# Mutating a nanobody against an Enterococcus XRE family regulator

The target is an XRE family transcriptional regulator from Enterococcus, or possibly one domain of it, and the binder is a nanobody (VHH).

Target sequence: MFNLLFTKKLRSKRSLEVREESKCKMVFDREKMLAHANEVLMSSLKGTELAKIMNMNVNQFYDYRNGSKKIEKARLETLIKFEKAYVYMLDKQKRTID

Starting nanobody: QVQLVESGGGLVQAGGSLRLSCAASGSTGGLVRMGWYRQAPGKERELVAAIGLPNGDAYYADSVKGRFTISRDNAKNTVYLQMNSLKPEDTAVYYCAALDADTYELYWGQGTQVTVSS

Predicted structure:
């Protein structure tokens, strides 16, 4: 039996309360963003739901999920949309586990 | 409903190779994406490689790029993971996963152990 062990705490909100830590830059790591995007593509969440969260055309999302579009060639703007979906996915997984 | 059967795991020396197979059976017509996850003791499960079934586009985790190759045989409903230049840190239980986009279900195999000795 696999529990959804992908849940991780996202702690970005706390960094906004300390101005000195606002200089602790989030490093945009393309490889990490690609890993997160591929987790979204492998998830059991509905494509219509994810596309809405991402503000992405649903057919564009399905093209990534079925491999017609290469996520590895996606622009940063697109990967940021997948990061939003990734955070959404983690939140849904926490509620499912609880 | 889909059943996934993994095979090909085992014990291998560092630098060696293994080929994992994942055969899907049942109502497979809605499967659009398959992949391999792995989980080492005390670590979180991680996505290793994934492939889009209609078009064959592949993703690899950075830790396995250039060493692992995912491929598909749609006629056999089977996905393979060729693992070359294996390292002790590749030791884990490897799980096949398959996504059905018609039912929005993610199916999992029972896992196959890969052990790489130094």

Residues are numbered sequentially along each chain, without an antibody numbering scheme. The target site includes a helical stretch from Glu31 to Met42, the loop from Ser43 to Lys46, and a region from Tyr62 to Lys70. All structures and binding outcomes here are computed predictions, not experimental measurements.

In the starting model, the nanobody's Arg33, Tyr37, Ala50 and Leu99 gather around target Met42. CDR2 reaches target Asn66 to Lys70, while framework Lys65 forms a salt bridge with target Glu31. Each round makes one mutation in the best design so far and is compared with that design.

## Round 1: p.Gly35Met

Gly35 in CDR1 only grazes target Met42. Replacing it with methionine is expected to reduce affinity, and glycine stays. The variant yields no reliable binding pose, so any explanation is tentative, but a long side chain may be hard to fit where there was none.

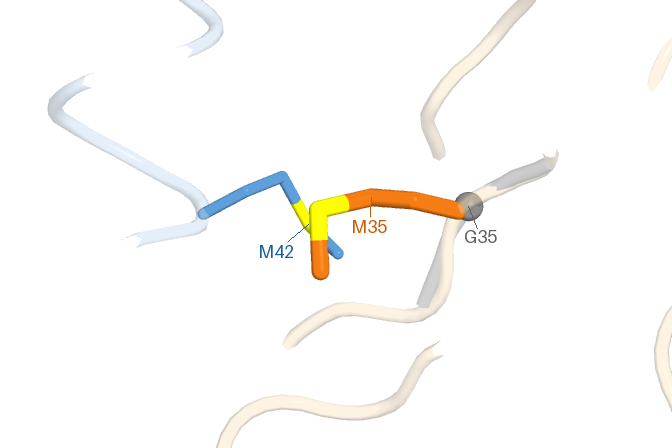
The p.Gly35Met variant is laid onto the earlier design's pose, with the old residue gray, the new side chain orange and target Met42 blue. Only one of the repeated predictions is pictured each time, with dashes for its possible hydrogen bonds; the text counts only contacts that most of the models share.

## Round 2: p.Asn55Leu

Asn55 in CDR2 lies against target Gly67 and hydrogen-bonds to Ser68. The leucine variant is a poorer predicted binder and is dropped. It cannot be placed on the target with confidence, although leucine's inability to form a side-chain hydrogen bond is a plausible cause.

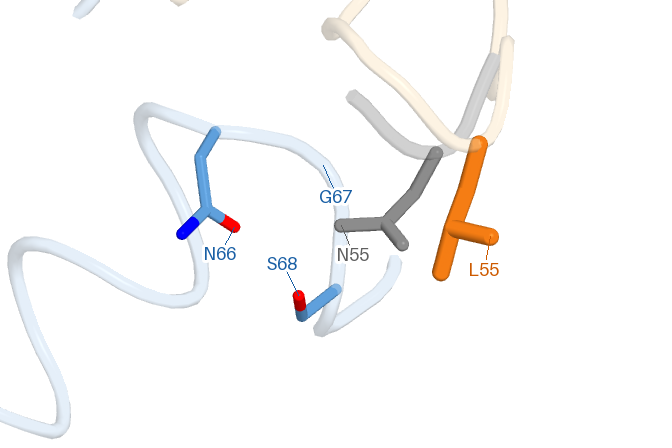
The p.Asn55Leu mutation is shown with target Asn66, Gly67 and Ser68.

## Round 3: p.Tyr104Asp

Tyr104 in CDR3 rests on target Lys46 and hydrogen-bonds to target Tyr62. Aspartate here is expected to enhance affinity and is carried forward. Asp104 keeps both interactions, packs against Tyr62, and adds a hydrogen bond to the target's Gly47 backbone and a salt bridge with its Arg65. A compact carboxylate seems well suited to this cluster of donors and positive charge.

Elsewhere, the nanobody's Arg33 trades its hydrogen bond to target Asn38 for one to the Tyr64 backbone. Its Leu106 gains contact with target Met42 and Ser44, while Leu99 leaves Met42.

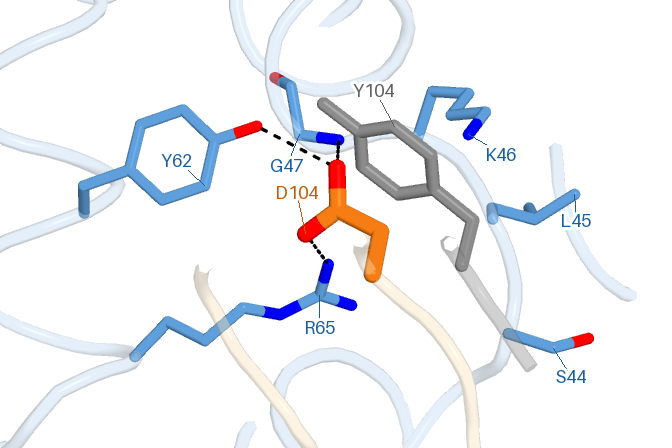
The p.Tyr104Asp mutation is shown with target Lys46, Gly47, Tyr62 and Arg65.

## Round 4: p.Met34Ala

Met34 in CDR1 has only marginal contact with target Met42. Shortening it to alanine is computed to be favorable, giving a new best design so far. Ala34 is just as marginal, so the contacts do not explain the gain. This position usually faces a nanobody's core, and the effect may be indirect.

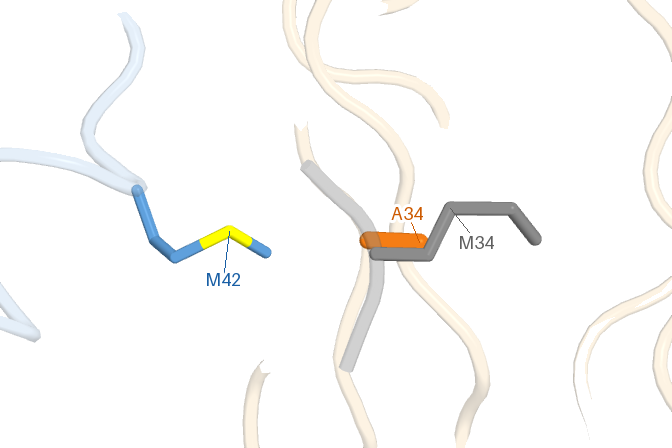
The p.Met34Ala mutation is shown with target Met42.

## Round 5: p.Asp104Glu

Asp104 engages target Lys46, Gly47, Tyr62 and Arg65. Lengthening it to glutamate is strongly disfavored by the calculation, and aspartate is retained. Glu104 makes all the same contacts, which leaves the loss unexplained, though the extra methylene may strain their geometry.

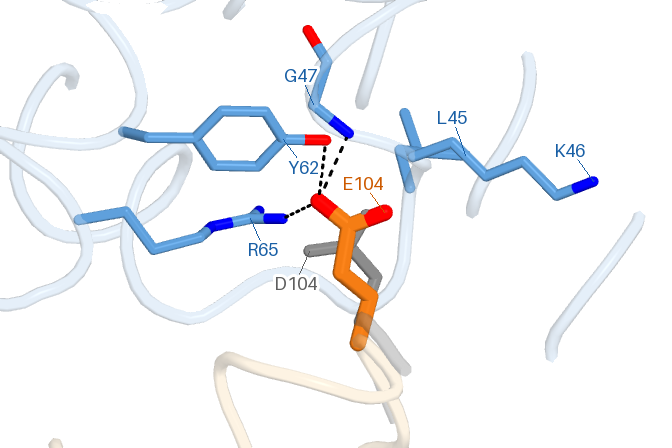
The p.Asp104Glu mutation is shown with target Lys46, Gly47, Tyr62 and Arg65.

## Round 6: p.Ala101Trp

Ala101 in CDR3 brushes target Tyr62. With tryptophan in its place, the nanobody is a far poorer predicted binder, so alanine remains. Trp101 does pack against target Tyr62 and Asn66, but its bulky indole may be accommodated at the expense of the loop's fit.

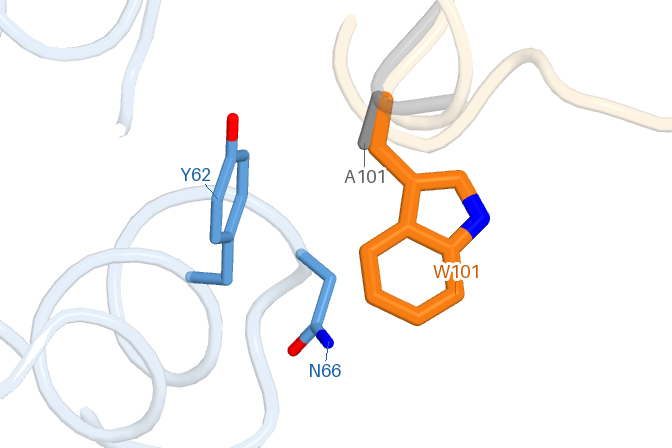
The p.Ala101Trp mutation is shown with target Tyr62 and Asn66.

## Round 7: p.Ala50Gln

By this stage Ala50 in CDR2 makes little contact with target Met42. Glutamine is computed to be unfavorable and is not kept. Gln50 meets target Asn38 and Met42 and hydrogen-bonds to the Asn38 backbone, while framework Leu47 loses its contact with Asn38. The new bond may not repay the displaced packing and the cost of burying an amide.

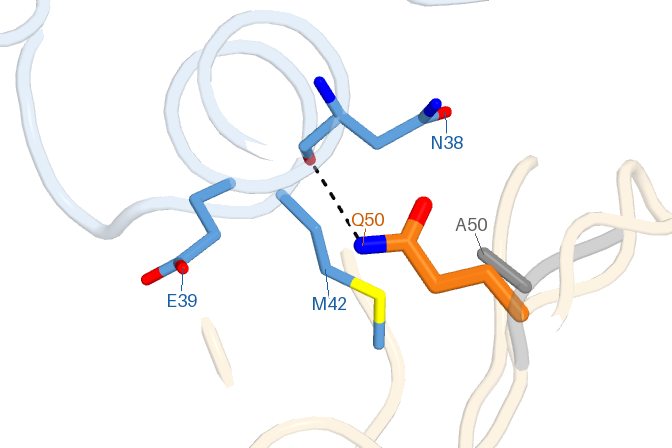
The p.Ala50Gln mutation is shown with target Asn38, Glu39 and Met42.

## Round 8: p.Leu99Phe

Leu99 in CDR3 leans on target Arg65. The change to phenylalanine is expected to reduce affinity sharply and is discarded. No dependable pose emerges. One possibility is that a rigid ring cannot fit the space that branched leucine occupies.

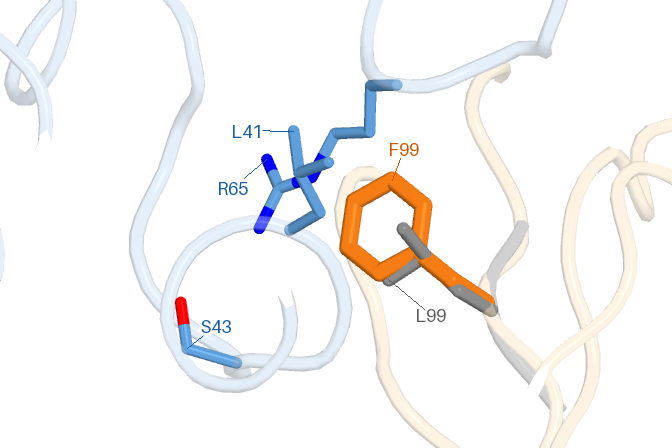
The p.Leu99Phe mutation is shown with target Leu41, Ser43 and Arg65.

## Round 9: p.Val32Ile

Val32 in CDR1 now sits against target Asn66. The calculation disfavors isoleucine, leaving valine in place. Ile32 keeps that contact and also reaches target Arg65, so no lost interaction accounts for the result. The added carbon may crowd this spot.

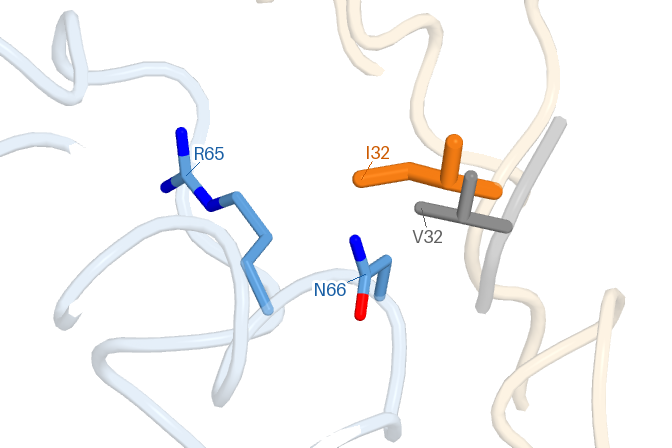
The p.Val32Ile mutation is shown with target Arg65 and Asn66.

## Round 10: p.Asp104Thr

Asp104 holds hydrogen bonds to target Gly47 and Tyr62 and a salt bridge to Arg65, besides touching Lys46. Threonine is computed to be highly unfavorable and is not adopted. Thr104 retains only the Lys46 contact, and the nanobody's Leu106 loses target Ser44. Its Arg33 regains the bond to target Asn38 and its Asp62 meets target Glu31, apparently without compensating. A short, neutral side chain probably cannot sustain the polar network, although the glutamate result shows that charge alone is not enough.

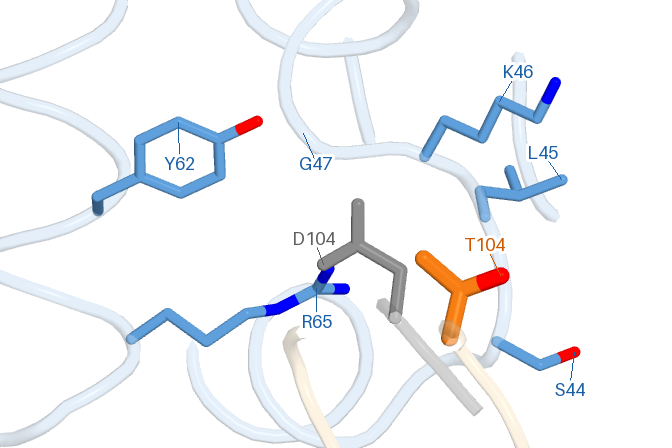
The p.Asp104Thr mutation is shown with target Lys46, Gly47, Tyr62 and Arg65.

## Round 11: p.Ala101Pro

Ala101, still in light contact with target Tyr62, becomes proline. The calculation strongly disfavors this variant, and it is set aside. Its pose is too uncertain to interpret. Proline restricts the backbone and removes an amide hydrogen, so it may disturb the shape of CDR3, as tryptophan might through bulk.

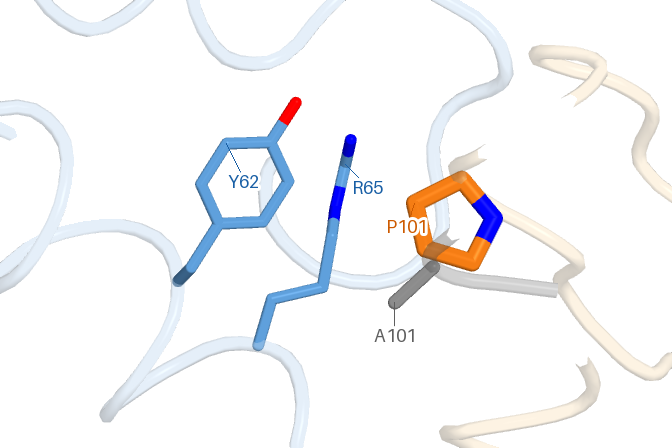
The p.Ala101Pro mutation is shown with target Tyr62 and Arg65.

## Round 12: p.Tyr59Asn

Tyr59 in CDR2 covers Ala35 and Asn38 on a target helix. Asparagine makes a much poorer predicted binder, so tyrosine is kept. The model offers no trustworthy pose, but a small amide presumably cannot replace the broad packing surface of the ring.

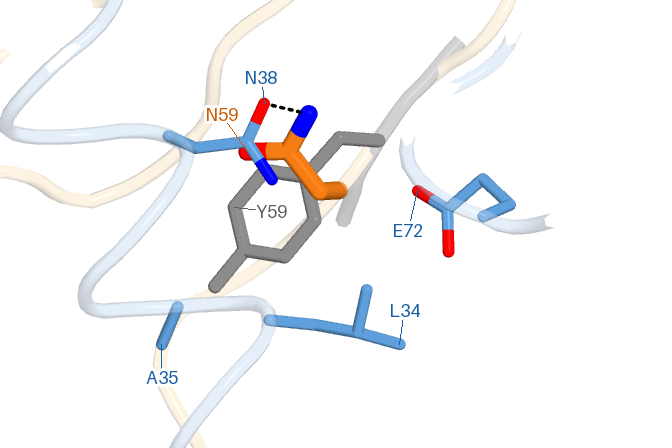
The p.Tyr59Asn mutation is shown with target Leu34, Ala35 and Asn38.

## Round 13: p.Pro54Lys

Pro54 in CDR2 now scarcely reaches target Asn66. Lysine is favored by the calculation and joins the best design so far. Lys54 has equally little contact with Asn66, so the interface offers no direct explanation. Removing proline may let the loop relax.

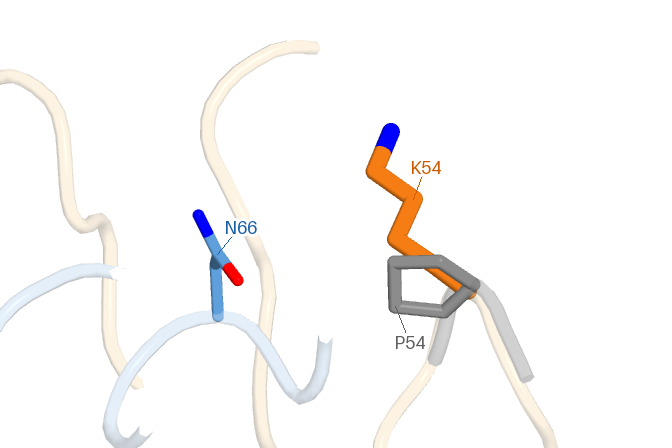
The p.Pro54Lys mutation is shown with target Asn66.

## Round 14: p.Gly52Val

Gly52 in CDR2 has no consistent contact with the target. Introducing valine is expected to enhance affinity, and the mutation is retained. Val52 packs against target Gly67, whose lack of a side chain allows a close approach. The nanobody's Lys54 now also touches Gly67 and hydrogen-bonds to Ser68, and its Arg33 gains contact with target Arg65, while Asn55 gives up a bond to the Gly67 backbone. Valine probably fills a gap and reseats the loop.

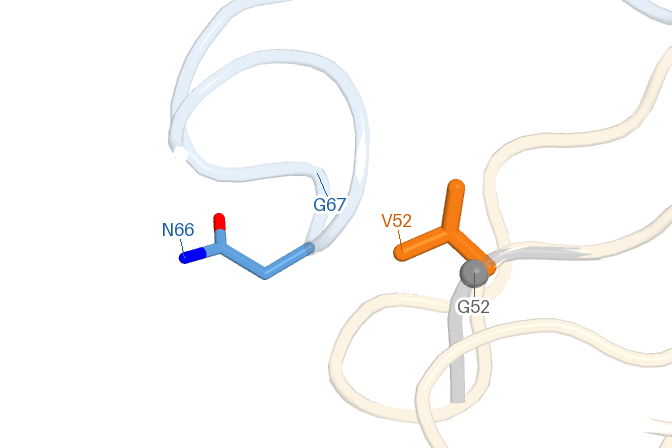
The p.Gly52Val mutation is shown with target Asn66 and Gly67.

## Round 15: p.Asp104Glu

With CDR2 altered, Asp104 still engages target Lys46, Gly47, Tyr62 and Arg65. Glutamate in this background is computed to be unfavorable, and aspartate stays. Glu104 again reproduces the contacts, and the nanobody's Leu99 even gains one with target Met42. The penalty is milder than in round 5, but it again suggests that side-chain length matters in a way the contacts do not reveal.

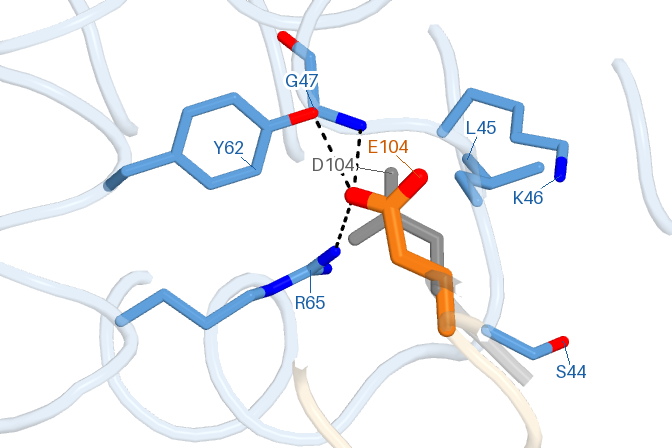
The p.Asp104Glu mutation is shown with target Lys46, Gly47, Tyr62 and Arg65.

## Round 16: p.Ala101Leu

Ala101 now rests against target Arg65. Exchanging it for leucine is expected to reduce affinity, and the exchange is not kept. Leu101 touches target Tyr62 and Asn66 as well as Arg65. Together with tryptophan and proline, this suggests that the position needs a small residue that leaves the loop's shape undisturbed.

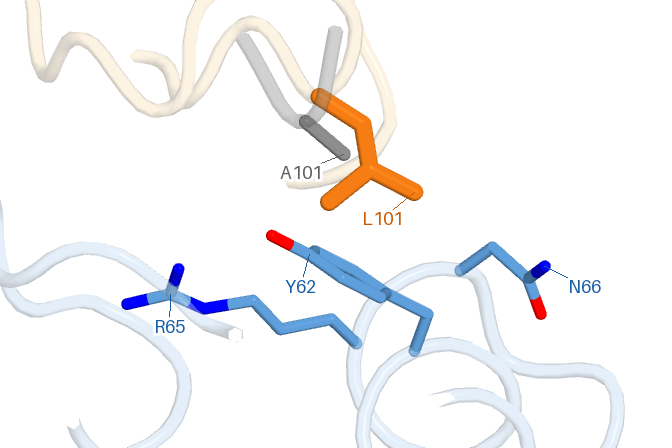
The p.Ala101Leu mutation is shown with target Tyr62, Arg65 and Asn66.

## Round 17: p.Leu106Ile

Leu106 in CDR3 lies across target Met42 and Ser44. Its isomer isoleucine gives a poorer predicted binder, so leucine remains. Ile106 touches the same two residues, leaving the cause unclear, though branching nearer the backbone may fit less well.

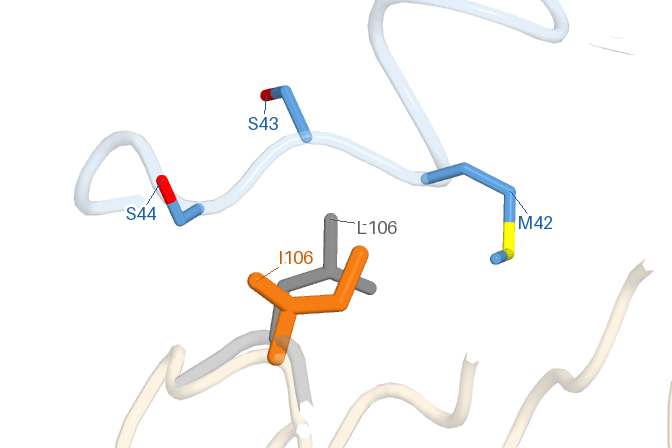
The p.Leu106Ile mutation is shown with target Met42, Ser43 and Ser44.

## Round 18: p.Gly35Met

Gly35 still only skims target Met42. Methionine, now in a more extensively mutated nanobody, is disfavored by the calculation and is not carried forward. This time Met35 is modelled against Met42. The nanobody's Val32 gains contact with target Arg65, and its Tyr59 touches and hydrogen-bonds to target Glu72. However, Arg33 loses its packing on target Arg65, and Leu47 loses target Asn38 and Glu39. The added bulk may shift the nanobody on its site, consistent with the poor fit suspected in round 1.

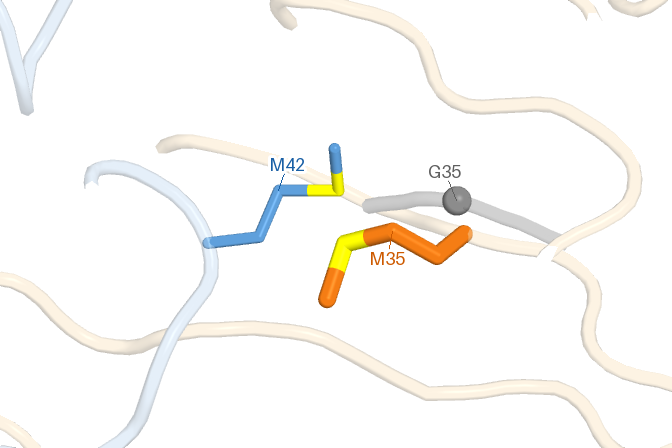
The p.Gly35Met mutation is shown with target Met42.

## The design with p.Met34Ala, p.Gly52Val, p.Pro54Lys and p.Tyr104Asp

The best design overall comes from round 14. It is a far better predicted binder than the starting nanobody, and its interface is modelled with confidence.

Final nanobody: QVQLVESGGGLVQAGGSLRLSCAASGSTGGLVRAGWYRQAPGKERELVAAIVLKNGDAYYADSVKGRFTISRDNAKNTVYLQMNSLKPEDTAVYYCAALDADTDELYWGQGTQVTVSS

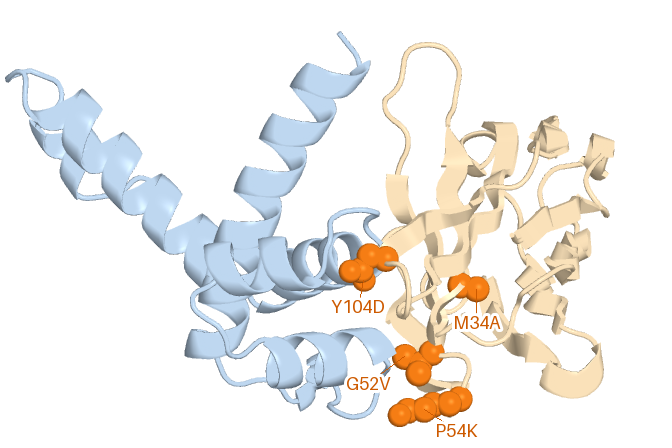
The final complex is shown with the target pale blue, the nanobody pale orange and the side chains that differ from the start as orange spheres.

## What the predictions favor against this target

The calculation favors a short carboxylate, Asp104, in the site formed by target Lys46, Gly47, Tyr62 and Arg65. Tyrosine, threonine and even glutamate are less favorable there. Target Met42 is enclosed by the nanobody's Arg33, Tyr37 and Leu106, with Arg33 also bonding to the backbone of target Tyr64 and Arg65. Leucine is preferred to isoleucine at 106, and to phenylalanine at 99, beside target Arg65.

In CDR2, the predictions favor aromatic Tyr59 over target Ala35 and Asn38, compact Val52 against target Gly67, and Lys54 near target Ser68. Polar Asn55 is preferred to leucine. Framework Leu47 rests on target Asn38 and Glu39, and salt bridges join the nanobody's Asp57 to target Lys70 and its Lys65 to target Glu31, though these nanobody positions are not varied. Alanine is favored over methionine at 34, for reasons the contacts do not show.

The changes to avoid are proline at 101 and added bulk at nanobody positions 32, 35, 50 and 101. Larger residues at each of these positions can touch more of the target yet lower predicted affinity, which suggests that fit matters more here than added contact.